# Antibody replacements against a bacterial CENP-V/GFA domain-containing protein

The target is a bacterial CENP-V/GFA domain-containing protein: MKTYKGSCHCQTVQFEIQTDFPELTTCDCSICLRKNALMVKVHESKLKILSGEESLTTYTFHTHTAKHYFCSICGIYPFHRKRVTPDHYGVNVYCLEGFDPTGIPVRATDGKGMA

The starting antibody Fv, numbered sequentially along its heavy (H:) and light (L:) chains, is: VH: EVQLVQSGAEVKKPGESLKISCKGSGYDDNFPLIGWVRQMPGKGLEWMGDISMQFSVTTYSEKFKVQVTISADKSISTAYLQWSSLKASDTAMYYCARIERLPGSIFARVLAYWGQGTLVTVSS VL: DIVMTQTPLSLSVTPGQPASISCRSSQSVVNRDGIINLHWYLQKPGQSPQLLIYKVSNRASGVPDRFSGSGSGTDFTLKISRVEAEDVGVYYCSQYLRRRSTFGQGTKVEIK

Here is the predicted structure of the unmutated complex.
Amino acid sequence: MKTYKGSCHCQTVQFEIQTDFPELTTCDCSICLRKNALMVKVHESKLKILSGEESLTTYTFHTHTAKHYFCSICGIYPFHRKRVTPDHYGVNVYCLEGFDPTGIPVRATDGKGMA
Amino acid sequence: EVQLVQSGAEVKKPGESLKISCKGSGYDDNFPLIGWVRQMPGKGLEWMGDISMQFSVTTYSEKFKVQVTISADKSISTAYLQWSSLKASDTAMYYCARIERLPGSIFARVLAYWGQGTLVTVSS
Amino acid sequence: DIVMTQTPLSLSVTPGQPASISCRSSQSVVNRDGIINLHWYLQKPGQSPQLLIYKVSNRASGVPDRFSGSGSGTDFTLKISRVEAEDVGVYYCSQYLRRRSTFGQGTKVEIK
């Protein structure tokens, strides 16, 4: 298991994750279609905010159970707290330094019922 | 067992530079967040800032932001607190502490484990 | 910065008697996930601070059950049901919101 550094575009929000990249996910719910993010699922113990927490804007909709975070300065979506497994986060892999998706399986999740 | 071992006491003159260290062990394969806390003689605790050991990302208290430099060398699991020019008012005990995340939120933190302290005395 | 205000600043207690320390924050210490980032530390004479209570009411490992924490909003309390000689030291409340920690002034607890 390796540690990866991530950030929003403006570098205000910086974080790290630990993962083996077992798979990547996409989702077809309304917000996921708009953000067009490729995600890795990590347990909360494997995601650390390093700086810029105060610049995160929290967005919720529908049942208001999933929590979506955006940098308030540059608008980049680094991660969200998952609805079904709230001790897990979906992390935008394109926020990770040096990320290469080659060879990692991608799974589409069904989010159409969530509006 | 998590342990933080700090460098020994220092006696310095005003204007001199100083770099004190905090070496972590505890057999954890994660790179910790390490904080620094000042305690002036007879006074309380003041958080100075912290650092990610893995990537050297720092956060500073506004009070200490231009007064000290926090750095790290992950290859030897060591964090540093550094002054370029000491003042008599820098005389204090300096603690490092390992910052732990609390279950239920990636935003919840506590200073869970503390080093033994490094006494810095700055006098003519 | 969030100011943490402790009362009293000094407390002299007969062994076996209860002690109570109050901590007030200048603003909310609740994070965006609803976790109250209010902690208590004890610094025994000649020693480093040690974590005593985290998240208002949770005792750290090895902390006796005579220590309890409570509170809500901006008002928090540490209680010692029966003070023992080993409980002497300075007690600090602390918040750790947004990776910016602040401490109360400390409460010195002594045995009469």

Every structure and outcome here is a computed prediction, not a laboratory measurement.

## H:V57R

Problem: Would swapping the starting sequence for the H:V57R variant improve predicted binding?

Solution: No, it is a lateral change and is not kept. In CDR-H2, H:Val57 rests against target Leu50, whereas arginine meets target Ser51. Elsewhere, some backbone hydrogen bonds form while another breaks and H:Phe55 loses some packing, so gains and losses may cancel.

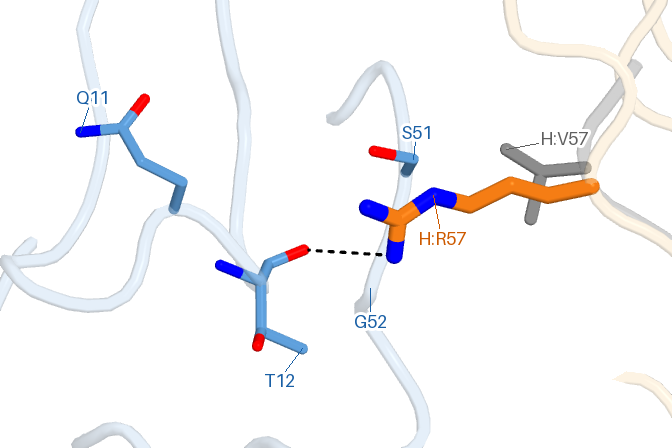
H:V57R, with the old binder overlaid on the new pose, shows the old side chain in gray, the new in orange, and target Gln11, Thr12, Ser51 and Gly52 in blue. These views use one predicted model apiece and draw its polar contacts as dashes; the text goes by what most predictions agree on, which may be fewer bonds.

## L:D33Y

Problem: Is predicted binding lower or higher after L:D33Y?

Solution: Far lower, so the parent sequence stays. In CDR-L1, L:Asp33 forms salt bridges with target Lys67 and Arg81 and a hydrogen bond with target Tyr69. The variant cannot be placed confidently. A bulky, neutral ring probably suits this basic patch poorly.

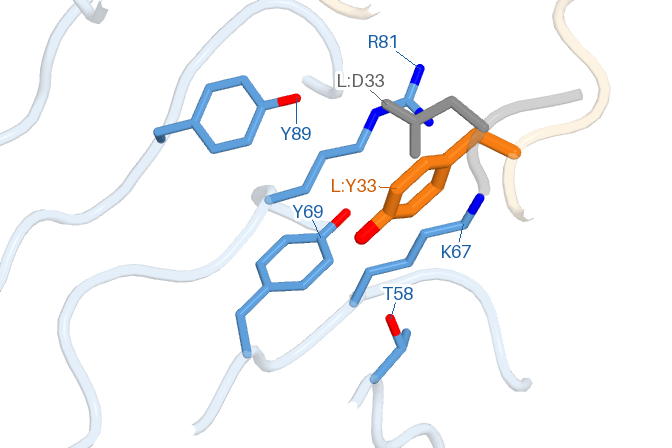
L:D33Y is overlaid on the earlier pose beside target Lys67, Tyr69 and Arg81.

## H:G104H

Problem: Should I expect H:G104H to boost binding?

Solution: No, expect no real change, and glycine stays. Either residue at this CDR-H3 position makes a backbone hydrogen bond to target Glu44, which may explain why the added side chain matters little.

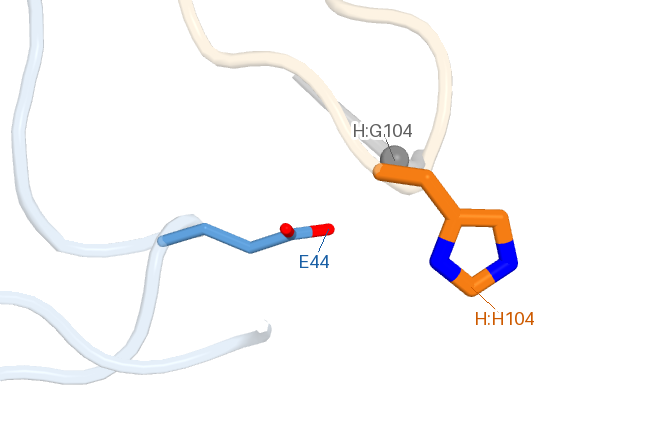
H:G104H is shown with target Glu44.

## H:F107H

Problem: Tell me plainly whether H:F107H helps or harms predicted binding.

Solution: It harms it greatly and is dropped. H:Phe107 in CDR-H3 nestles against target Ile49, Glu53, Leu56 and Tyr69. With histidine, no reliable pose emerges. Its smaller, more polar ring is probably a poor match for this largely hydrophobic surface.

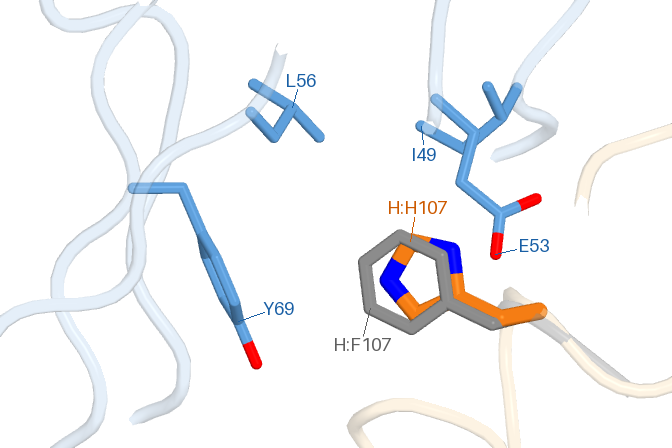
H:F107H is overlaid on the earlier pose among target Ile49, Glu53, Leu56 and Tyr69.

## H:I106M

Problem: Would trading the parent sequence for H:I106M improve modelled binding?

Solution: No, it is a large setback, and isoleucine stays. H:Ile106 in CDR-H3 fits against target Glu44, Leu47, Ile49, Phe79 and Tyr89, while the variant's placement is uncertain. Methionine is also hydrophobic, which suggests that isoleucine's compact, branched shape matters.

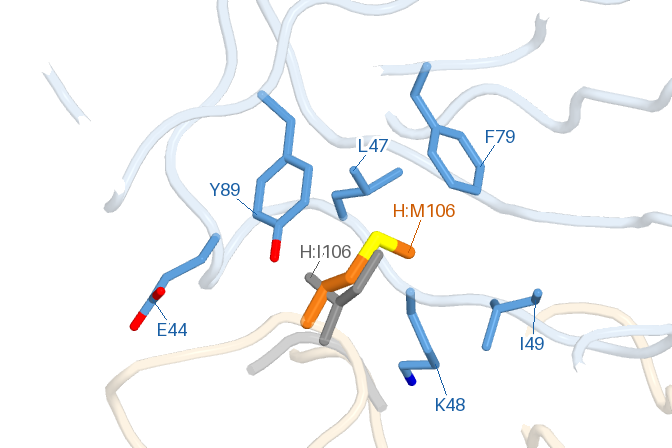
H:I106M is shown with target Glu44, Leu47, Ile49, Phe79 and Tyr89.

## L:R32I

Problem: Does computed binding fall or rise after L:R32I?

Solution: It rises, and this variant becomes the parent sequence. In CDR-L1, L:Arg32 lies against target Leu56 and Tyr69, with hydrogen bonds to target Glu53, Leu56, Thr58 and Lys67, mostly involving backbone atoms. Isoleucine gives up those bonds and packs against target Leu56, Thr58 and Tyr69, while L:Asp33 loses its salt bridge to target Arg81. Nonpolar packing seems to outweigh these losses, perhaps because it avoids confining a flexible, charged side chain.

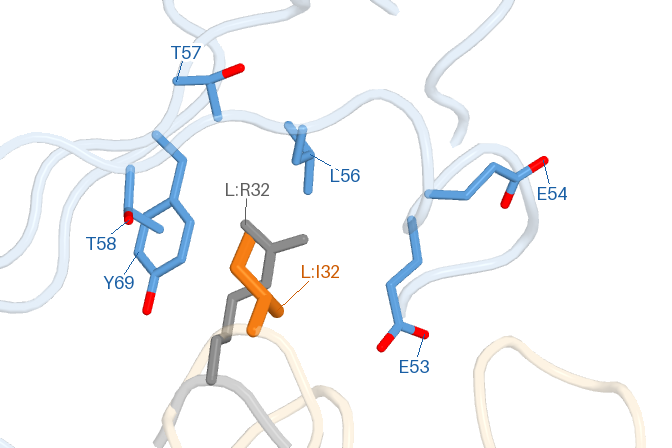
L:R32I appears beside target Glu53, Leu56, Thr58 and Tyr69.

## L:D33N

Problem: Should I expect stronger binding from L:D33N?

Solution: No, expect a steep decline, so aspartate stays. L:Asp33 still pairs with target Lys67 and hydrogen-bonds to target Tyr69, but the asparagine variant has no dependable pose. Asparagine is similar in size yet neutral, so this result and the tyrosine one both point toward a need for negative charge.

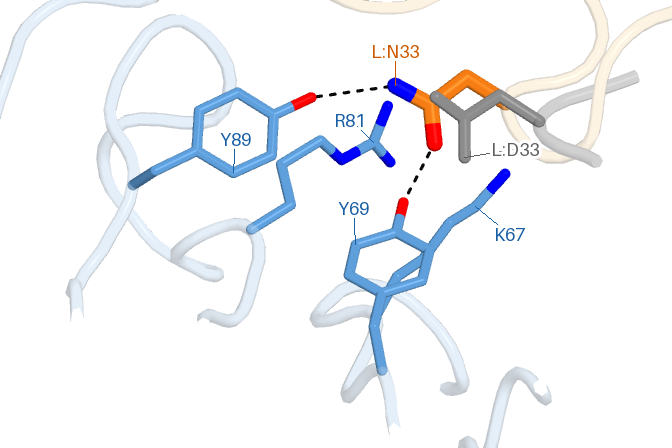
L:D33N is shown with target Lys67, Tyr69, Arg81 and Tyr89.

## L:R98N

Problem: Plainly, is L:R98N predicted to help or harm binding?

Solution: Neither, really, and it is not kept. L:Arg98 in CDR-L3 leans on the target's helical Glu53 and Glu54. Asparagine preserves that packing and adds a backbone hydrogen bond to target Glu53 without evident benefit.

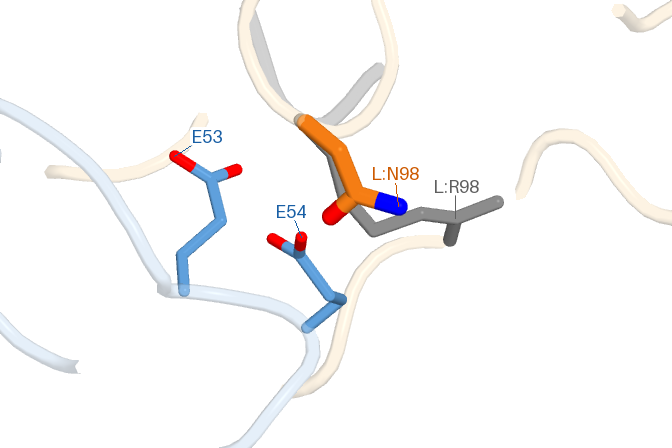
L:R98N appears beside target Glu53 and Glu54.

## H:D29H

Problem: Would adopting the H:D29H variant improve predicted binding?

Solution: No, it is a sideways move, and the parent sequence stands. H:Asp29 in CDR-H1 makes a backbone hydrogen bond to target Gln18, which histidine only grazes. That bond apparently contributes little.

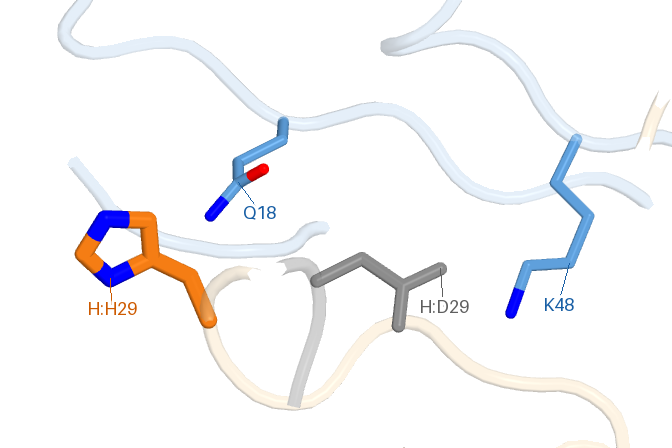
H:D29H is shown with target Gln18 and Lys48.

## L:R98Q

Problem: Is modelled binding lower or higher after L:R98Q?

Solution: Neither; it is essentially the same, so arginine stays. Like asparagine, glutamine retains the packing against target Glu53 and Glu54 and adds a backbone hydrogen bond to the former. Positive charge seems dispensable here despite the acidic neighbors.

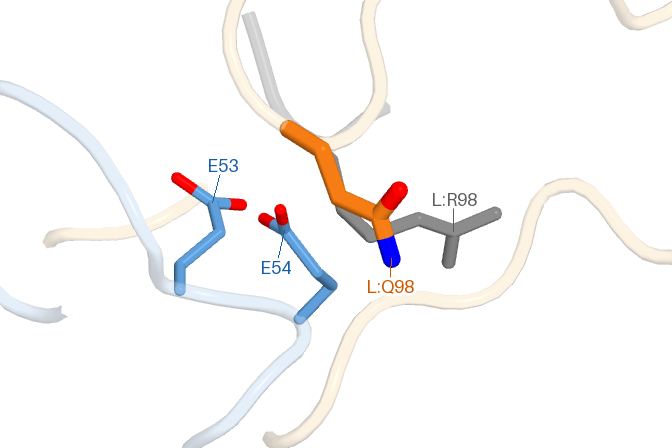
L:R98Q appears with target Glu53 and Glu54.

## H:S52I

Problem: Should I expect a binding boost from H:S52I?

Solution: No, expect a sharp decline, and serine is retained. H:Ser52 in CDR-H2 hydrogen-bonds to target Glu16, whereas the variant yields no trustworthy pose. Isoleucine lacks the hydroxyl and may also crowd the acidic side chain.

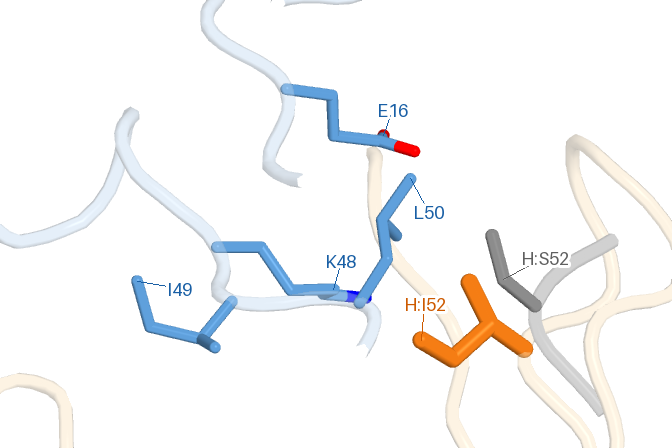
H:S52I is shown with target Glu16, Lys48, Ile49 and Leu50.

## H:L33F

Problem: Tell me plainly whether H:L33F helps or harms computed binding.

Solution: It helps and is carried forward. H:Leu33 in CDR-H1 scarcely reaches target Lys48, but phenylalanine packs against both Lys48 and Leu50 on that strand. The larger ring probably fills space over the leucine and the lysine's hydrocarbon stem.

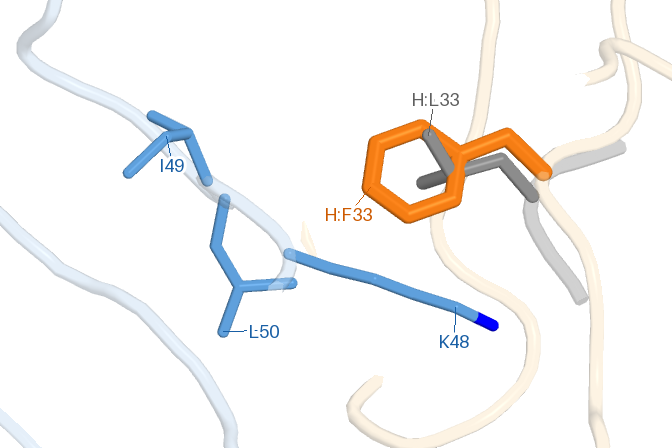
H:L33F appears beside target Lys48, Ile49 and Leu50.

## L:N31G

Problem: Would swapping the parent sequence for L:N31G improve predicted binding?

Solution: No, it is a lateral change and is set aside. L:Asn31 in CDR-L1 only brushes target Glu53, and glycine makes no lasting contact. Salt bridges from H:Arg109 to target Glu53 and from L:Asp33 to target Lys67 disappear, as does the hydrogen bond from H:Arg101 to the target's Glu44 backbone. The Lys67 bridge alone therefore may not explain the importance of L:Asp33.

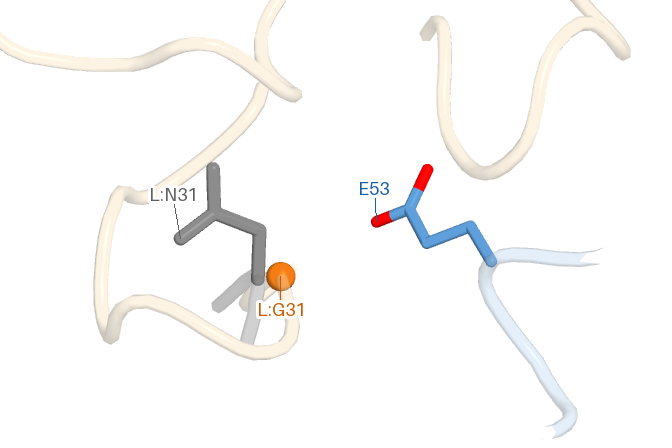
L:N31G is shown with target Glu53.

## H:P32Y

Problem: Is expected binding lower or higher after H:P32Y?

Solution: Higher, and the replacement joins the parent sequence. Proline and tyrosine alike merely skim target Lys48, so direct contacts do not explain the gain. Neighboring H:Phe31 trades its backbone hydrogen bond to target Lys48 for packing against target Thr3, Glu16 and Ile17. Removing proline may let CDR-H1 settle differently.

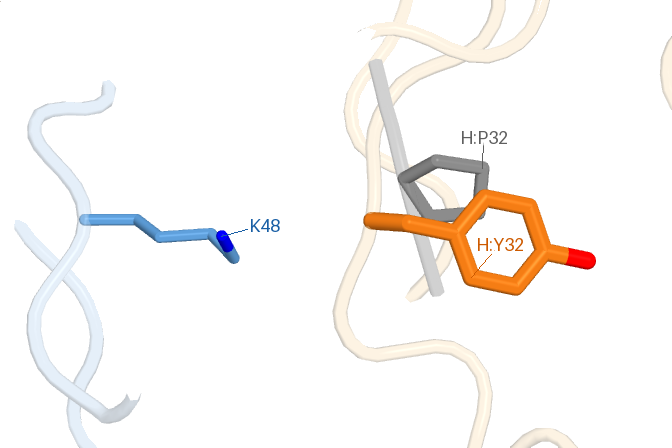
H:P32Y appears beside target Lys48.

## H:R101Q

Problem: Should I expect H:R101Q to boost binding?

Solution: Yes, a boost is predicted, and the replacement is kept. H:Arg101 in CDR-H3 lies against target Glu44 and Ser45, forming a salt bridge with the glutamate. Glutamine instead hydrogen-bonds to the backbone of target Glu44 and Leu47. A shorter amide matched to the main chain may be worth more here than a charge pair.

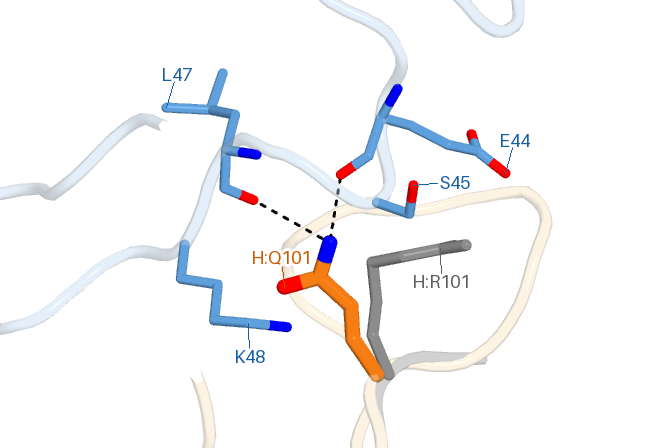
H:R101Q is shown with target Glu44, Ser45, Leu47 and Lys48.

## H:P32Y/H:L33F/H:R101Q/L:R32I

The best design overall combines these replacements and is predicted to bind far better than the start, with a confidently modelled interface: VH: EVQLVQSGAEVKKPGESLKISCKGSGYDDNFYFIGWVRQMPGKGLEWMGDISMQFSVTTYSEKFKVQVTISADKSISTAYLQWSSLKASDTAMYYCARIEQLPGSIFARVLAYWGQGTLVTVSS VL: DIVMTQTPLSLSVTPGQPASISCRSSQSVVNIDGIINLHWYLQKPGQSPQLLIYKVSNRASGVPDRFSGSGSGTDFTLKISRVEAEDVGVYYCSQYLRRRSTFGQGTKVEIK

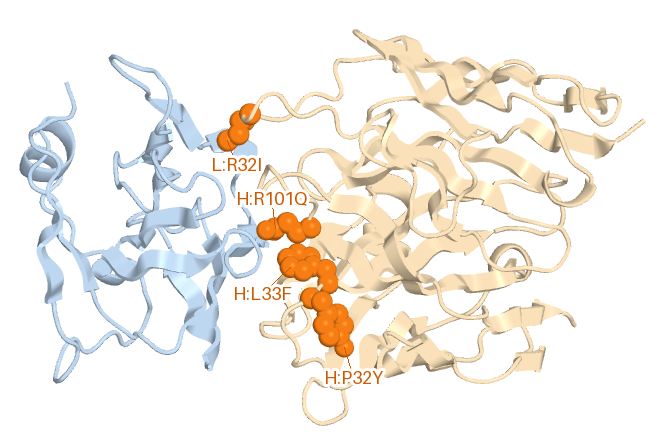
The whole final complex shows the target in pale blue, the binder in pale orange, and side chains that differ from the start as orange spheres.

## What this target wants from a binder

The predictions favor a closely fitted hydrophobic core, with branched H:Ile106 and aromatic H:Phe107 around target Ile49. They also favor compact, nonpolar L:Ile32 against target Leu56, Thr58 and Tyr69, and aromatic H:Phe33 over target Lys48 and Leu50. H:Tyr32 is preferred to proline, possibly through its effect on H:Phe31.

The favored polar residues are small H:Ser52 near target Glu16, acidic L:Asp33 near target Lys67 and Tyr69, and the amide of H:Gln101 against the target backbone.

The predictions argue against neutralizing L:Asp33, putting nonpolar bulk at H:Ser52, reshaping H:Ile106 or making H:Phe107 more polar. The replacements tried at H:Asp29, H:Val57, H:Gly104, L:Asn31 and L:Arg98 leave predicted binding about the same.